The target was a thioredoxin family protein from Desulfobulbaceae, possibly a single domain of it.

Target sequence: MALKLELFSSPACGKCDQVKKKLQKIADQSEGAIEFTVVNILQEMDYALKLGVLSTPAIAVNGKTAAFGLPDMEELEKILADHLTGGVE

Starting nanobody, numbered sequentially along the chain: QVQLVETGGGLVQAGGSLRLSCAASGNTSRIFLMGWYRQAPGKQRELVAAIDRGGRINYADSVQGRFTISRDNAKNAVYLQMNSLTPEDTAVYFCNAIARSPYDPDMLEFYWGQGTQVTVSS

Nothing here was measured; every structure and outcome is a computed prediction.

The first mutant combined P105T, D106P and L108I, and the predicted change in binding was an increase. In the binder's CDR3, Pro105 had only grazed target Met73, whereas Thr105 hydrogen-bonded to target Lys22 and lay against Lys25. Pro106 gave up the backbone hydrogen bond from Asp106 to that lysine, but binder Asp104 gained a salt bridge to it. Ile108 lost leucine's contact with target Met73 while keeping the hydrophobic patch of Ile26, Leu76 and Leu80 and a backbone hydrogen bond to Gln29. No single swap could take the credit, and all three entered the running best.

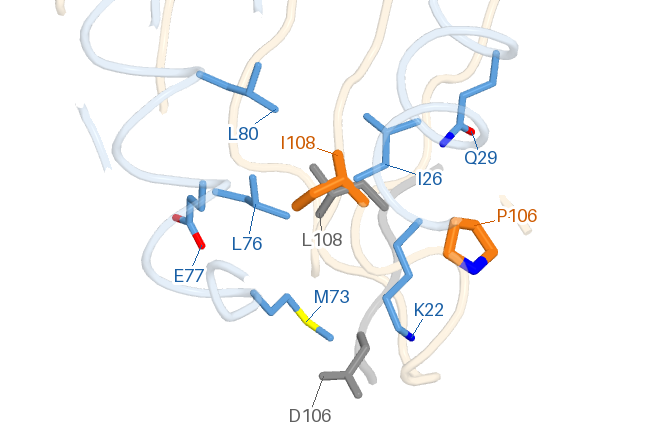
L108I and D106P near target Lys22, Ile26, Gln29, Leu76 and Leu80, with old side chains gray, new ones orange and target residues blue. The close-ups each come from a single predicted structure, whose polar contacts are dashed; the discussion ignores those that don't recur across predictions.

With D52S and T105P, the binder was predicted to bind worse. Asp52 in CDR2 had hydrogen-bonded to target Thr85, which the shorter serine hardly reached. Restoring proline at 105 removed the contacts with target Lys22 and Lys25. Either loss could explain the decline, and neither swap was kept.

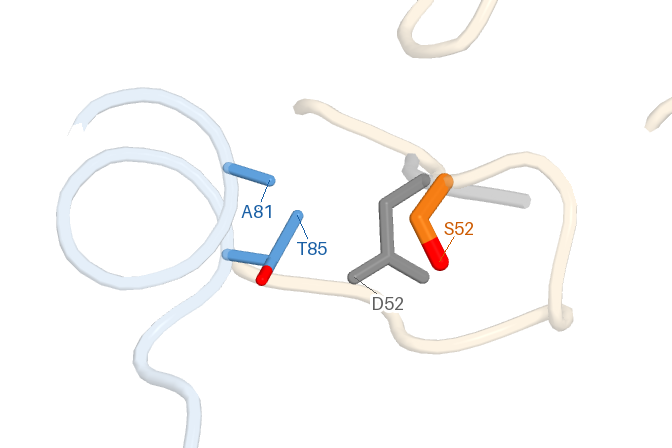
D52S beside target Ala81 and Thr85.

In predicted binding, F32S with I98L made the binder far inferior to the running best. Phe32 in CDR1 had rested against target Glu77 and Leu80, while Ile98 in CDR3 only brushed Leu80 and Leu84. The mutant had no reliable pose, so its contacts could not be read. Losing the large aromatic ring seemed the likelier cause.

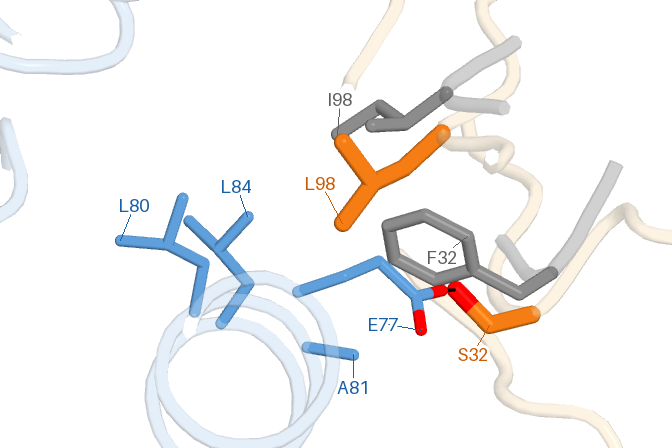
I98L and F32S near target Glu77, Leu80, Ala81 and Leu84.

For I51L and R100Q, the computed effect was a gain in binding. Binder residue 51 barely met target Thr85 before or after. In CDR3, Gln100 replaced arginine's salt bridge to target Glu77 with a hydrogen bond and still leaned on Met73, so a neutral partner apparently sufficed there. Binder Ala50 and Phe110 also picked up contacts with target Leu84 and Leu80, respectively, which may have helped. Both swaps were carried forward.

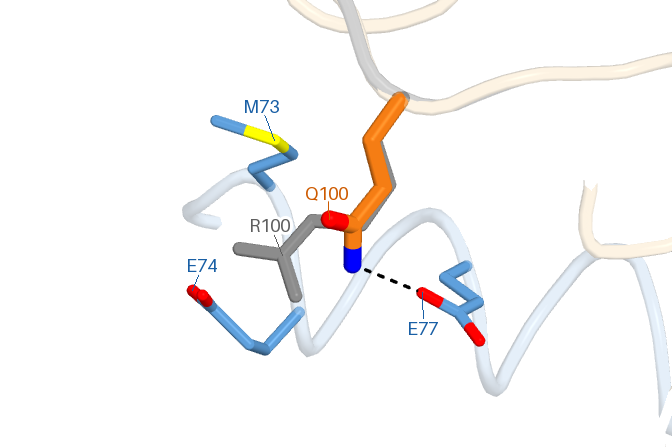
R100Q beside target Met73, Glu74 and Glu77.

Given F32S and I108N, the binder was expected to bind far worse. Binder Phe32 and Ile108 had both covered target Leu80, with Ile108 also reaching Ile26 and Leu76. Small polar replacements would cover this greasy surface poorly, which may be why no convincing complex emerged.

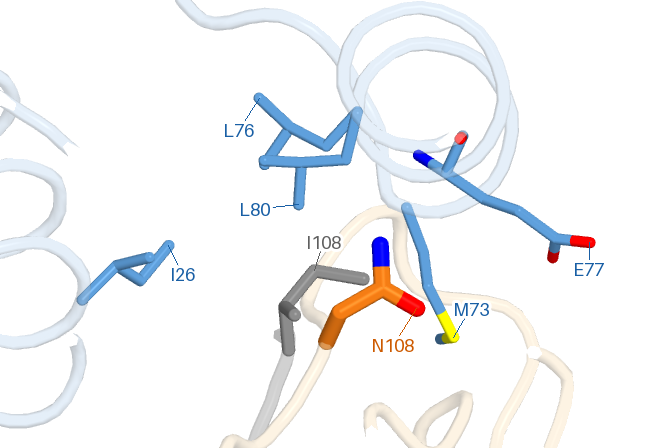
I108N, laid onto the earlier design's pose, near target Ile26, Leu76 and Leu80.

Together, L33V, L51Y and E109L made the binder superior to the running best in the predictions. In CDR1, Val33 kept leucine's contact with target Ala81 but no longer reached Leu84 or Thr85. Binder Tyr51 and Leu109, like their predecessors, only skimmed target Thr85 and Gln29, respectively. The contacts did not explain the gain. This mutant became the running best.

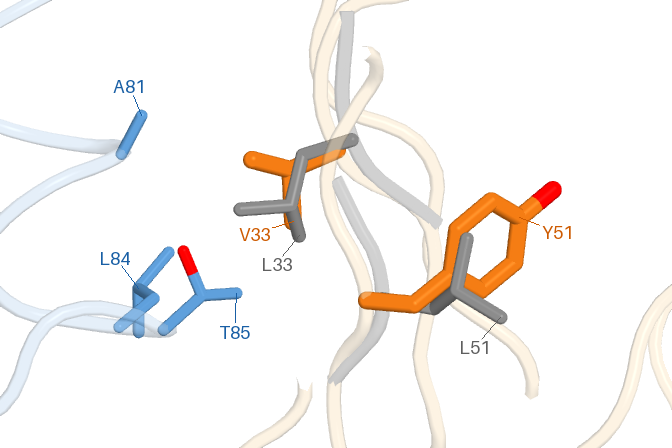
L33V and L51Y near target Ala81, Leu84 and Thr85.

For F32S, I108N and L109D, the modelled result was a large drop in binding, with no dependable pose. Binder Leu109 had scarcely touched the target. The other two swaps had already fared as badly without L109D, so lost hydrophobic cover over target Leu80 and its neighbors remained the simplest reading.

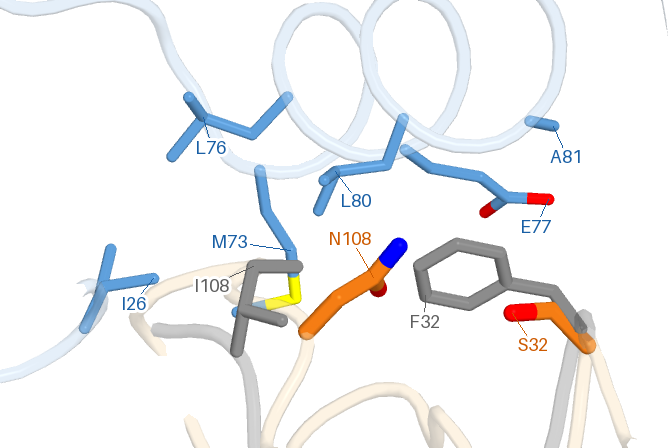
I108N and F32S, overlaid on the earlier pose, near target Ile26, Leu76, Glu77 and Leu80.

Once D52E, P106D and L109G were made, the binder was predicted to bind much more weakly and could not be placed with confidence. Glutamate's extra length may have spoiled the hydrogen bond from binder Asp52 to target Thr85. Binder Pro106 and Leu109 had made only glancing contacts, but removing a proline and adding a glycine could have loosened CDR3.

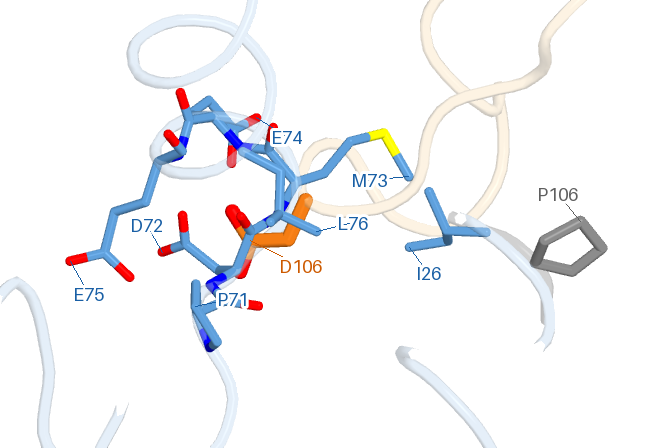
P106D, overlaid on the earlier pose, near target Ile26 and the stretch from Pro71 to Leu76.

The swaps F32R, P106F and F110N left predicted binding far below that of the running best, and the pose uncertain. Phe110 in CDR3 had nestled against target Gln29, Ser30 and Ile34, with a backbone hydrogen bond to Gln29. Asparagine could in principle keep that bond, but could not fill the ring's space. Arg32 also brought a charge toward target Leu80, and Phe106 added bulk to the loop.

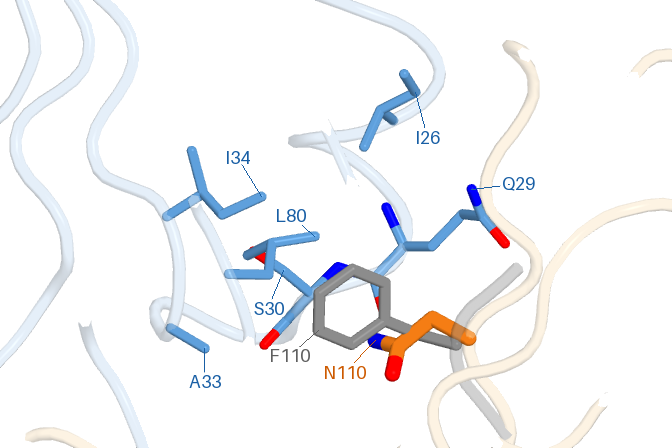
F110N, overlaid on the earlier pose, among target Ile26, Gln29, Ser30 and Ile34.

The computed change for R53W and I57P was a steep decrease in binding, and no trustworthy pose was found. Arg53 in CDR2 had formed a salt bridge with target Glu77, which tryptophan cannot do. Binder Ile57 was marginal to the interface, but proline there might have distorted the backbone between Arg56 and Asn58, both of which touched the target.

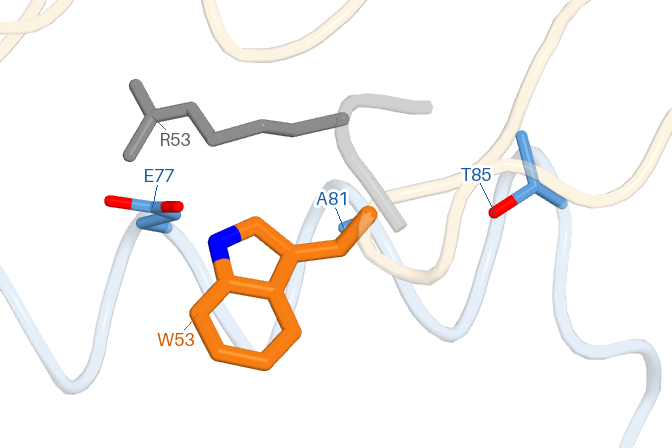
R53W, overlaid on the earlier pose, near target Glu77, Ala81 and Thr85.

With A50L, D52N and I108F, the binder was expected to bind far less well. Binder Ala50 had sat against target Leu84 and Ile108 against the hydrophobic patch, so larger side chains may have crowded both sites. Asn52 could still hydrogen-bond in principle, but without a credible pose its fit to target Thr85 was unknown.

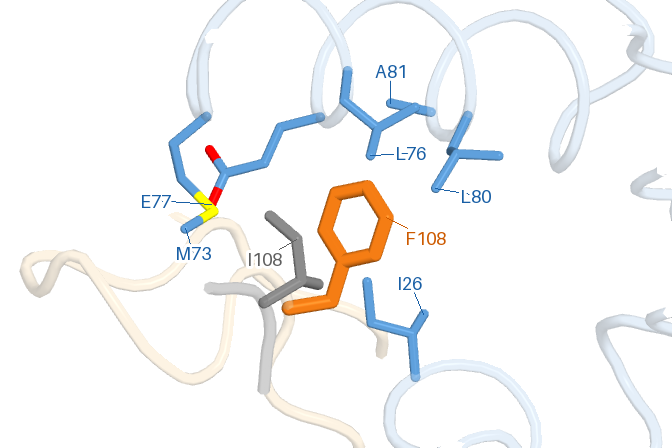
I108F near target Ile26, Met73, Leu76 and Leu80.

As modelled, F32R, I108F and L109I made a much poorer binder than the running best, with no settled pose. The change at peripheral position 109 was conservative. Suspicion fell instead on the two binder residues covering target Leu80, one now charged and the other bulkier.

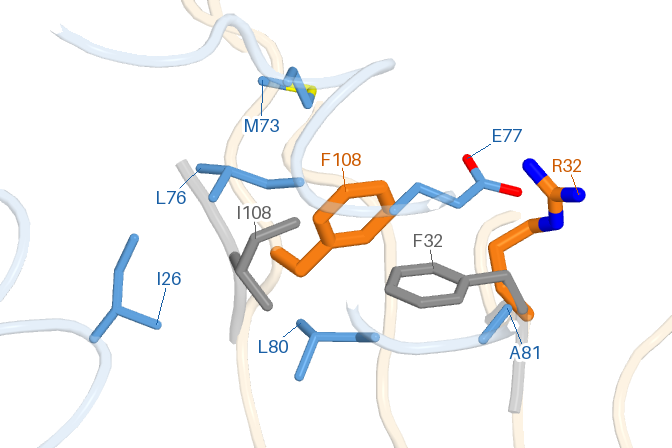
I108F and F32R, overlaid on the earlier pose, near target Ile26, Leu76, Glu77 and Leu80.

For F32N, V33R and Q100E, predicted binding fell sharply and the placement was unreliable. Binder Gln100 had hydrogen-bonded to target Glu77, which would tend to repel a glutamate. In CDR1, Asn32 removed the aromatic ring, and Arg33 put a long charged chain where valine had met target Ala81. Any of these could have been responsible.

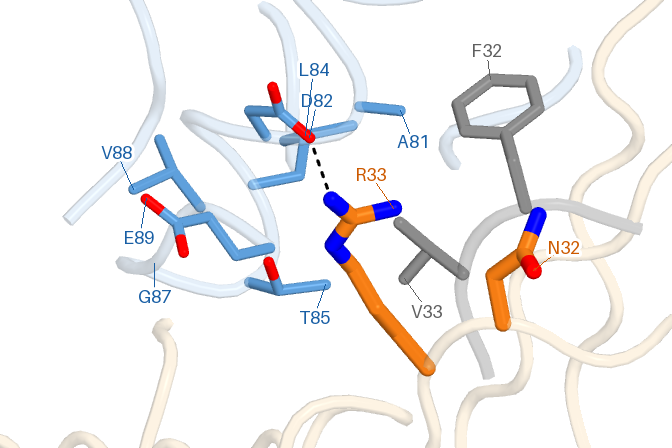
V33R and F32N near target Ala81, Asp82, Leu84 and Thr85.

Carrying F32Y, I108L and F110L, the binder was predicted to bind far worse and had no well-defined pose. Leucine at 108 had fitted the starting design, making it a weaker suspect. The added hydroxyl of Tyr32 near target Glu77 and Leu80, or the smaller Leu110 against target Ile34, may have mattered more. Even chemically similar replacements were not safe in combination.

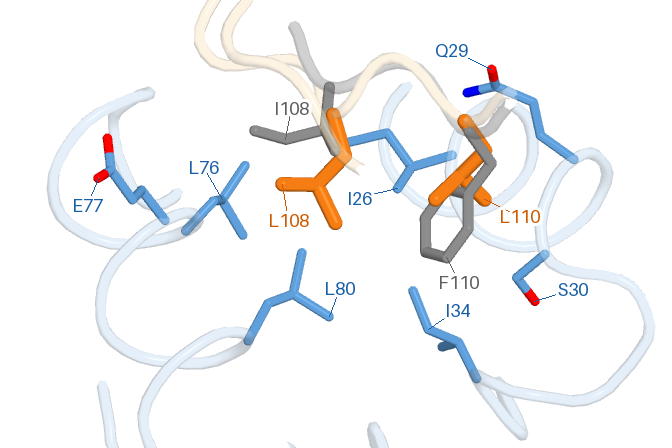
I108L and F110L, overlaid on the earlier pose, near target Ile26, Gln29, Ile34 and Leu80.

By prediction, Y51R, L109M and F110N put the binder far behind the running best, without a believable complex. Binder positions 51 and 109 lay at the fringe and had accepted other residues. That pointed, tentatively, to the loss of Phe110 from its seat against target Gln29, Ser30 and Ile34.

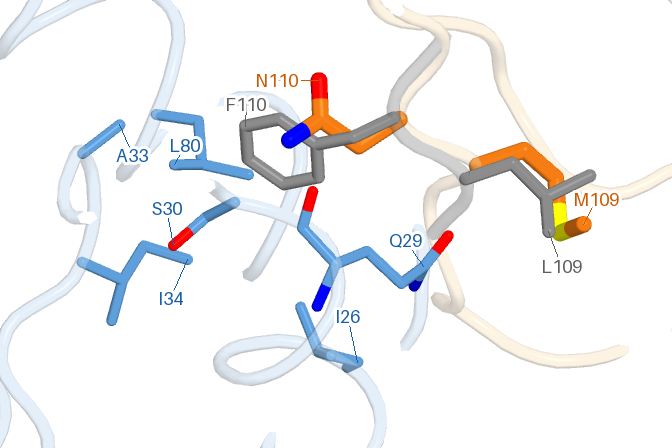
F110N and L109M, overlaid on the earlier pose, near target Gln29, Ser30 and Ile34.

The modelled effect of F32L, N58W and Y103I was a large loss of binding, with the pose unresolved. Asn58 in CDR2 had hydrogen-bonded to the backbone of target Leu84 and touched Thr85, an arrangement bulky tryptophan was unlikely to reproduce. Binder Leu32 remained hydrophobic but lacked the ring, while Tyr103 had only brushed target Met73.

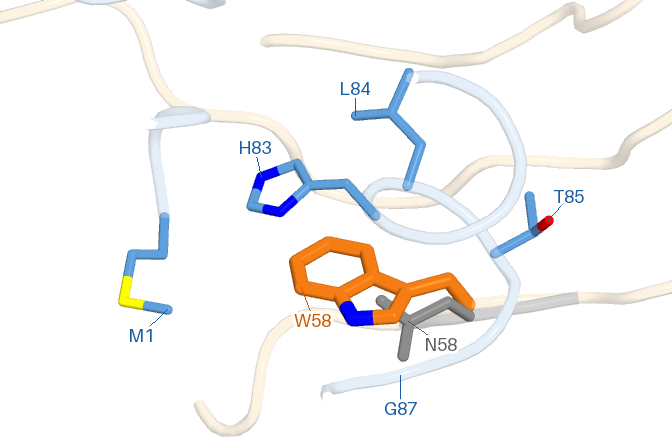
N58W, overlaid on the earlier pose, near target His83, Leu84 and Thr85.

With S101Q, D104G and F110W in CDR3, the binder was expected to bind far more weakly, and its position was uncertain. Ser101 had hardly met target Met73, but Gly104 could not replace the aspartate's salt bridge to target Lys22. Tryptophan may also have been too large for the space Phe110 had occupied.

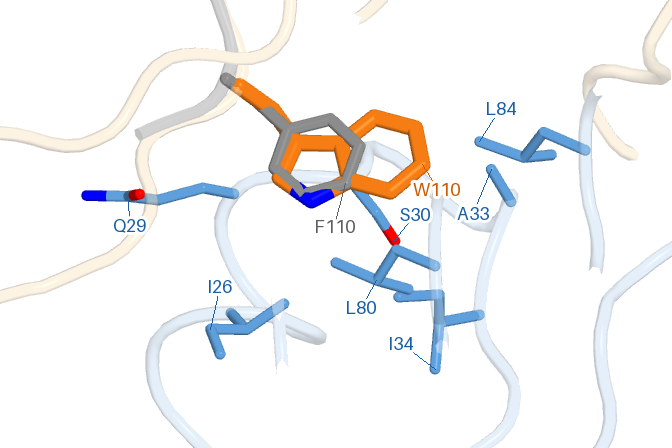
F110W among target Ile26, Gln29, Ser30, Ile34 and Leu80.

The best design overall was the sixth mutant, which differed from the start by L33V, I51Y, R100Q, P105T, D106P, L108I and E109L. It had a confidently modelled interface and was predicted to bind far better than the starting nanobody.

Final sequence: QVQLVETGGGLVQAGGSLRLSCAASGNTSRIFVMGWYRQAPGKQRELVAAYDRGGRINYADSVQGRFTISRDNAKNAVYLQMNSLTPEDTAVYFCNAIAQSPYDTPMILFYWGQGTQVTVSS

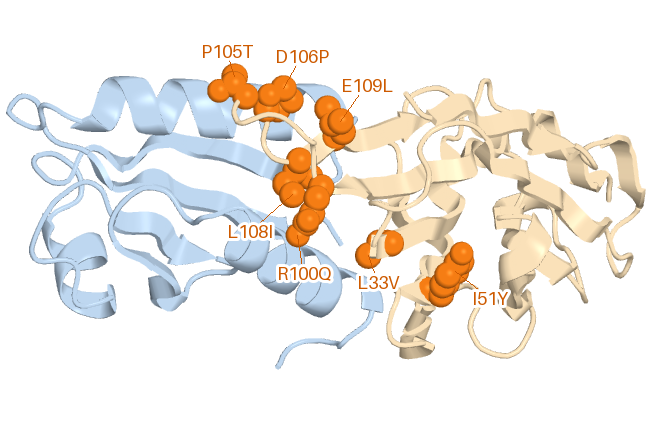
The whole final complex, with the target pale blue, the binder pale orange and side chains that differ from the start as orange spheres.

The predictions favored a binder that covered the hydrophobic face of the target's helices with closely fitted side chains. That meant Phe32 against target Glu77 and Leu80, an aliphatic Ile108 against Ile26, Leu76 and Leu80, and Phe110 against Gln29, Ser30 and Ile34. Binder Met107 extended this cover to target Leu70, Met73 and Leu76, while small Val33 and Ala50 met Ala81 and Leu84. Hydrogen bonds involving the backbone tied binder residues 108, 110 and 112 to target Gln29.

Around this core, the favored design had complementary polar partners. Binder Arg45, Arg53 and Arg56 paired with target Glu31, Glu77 and Asp82, respectively, and binder Asp104 with target Lys22. Binder Asp52, Asn58 and Gln100 hydrogen-bonded to target Thr85, the Leu84 backbone and Glu77, while Thr105 lay against Lys25. Binder positions 51 and 109 offered some room for variation.

The predictions argued against replacing either phenylalanine, putting a polar or aromatic residue at 108, facing target Glu77 with another acid, or removing the polar partners at the rim. Every mutant carried several swaps, so these preferences were inferred from combinations, with the most repeated support at binder positions 32, 108 and 110.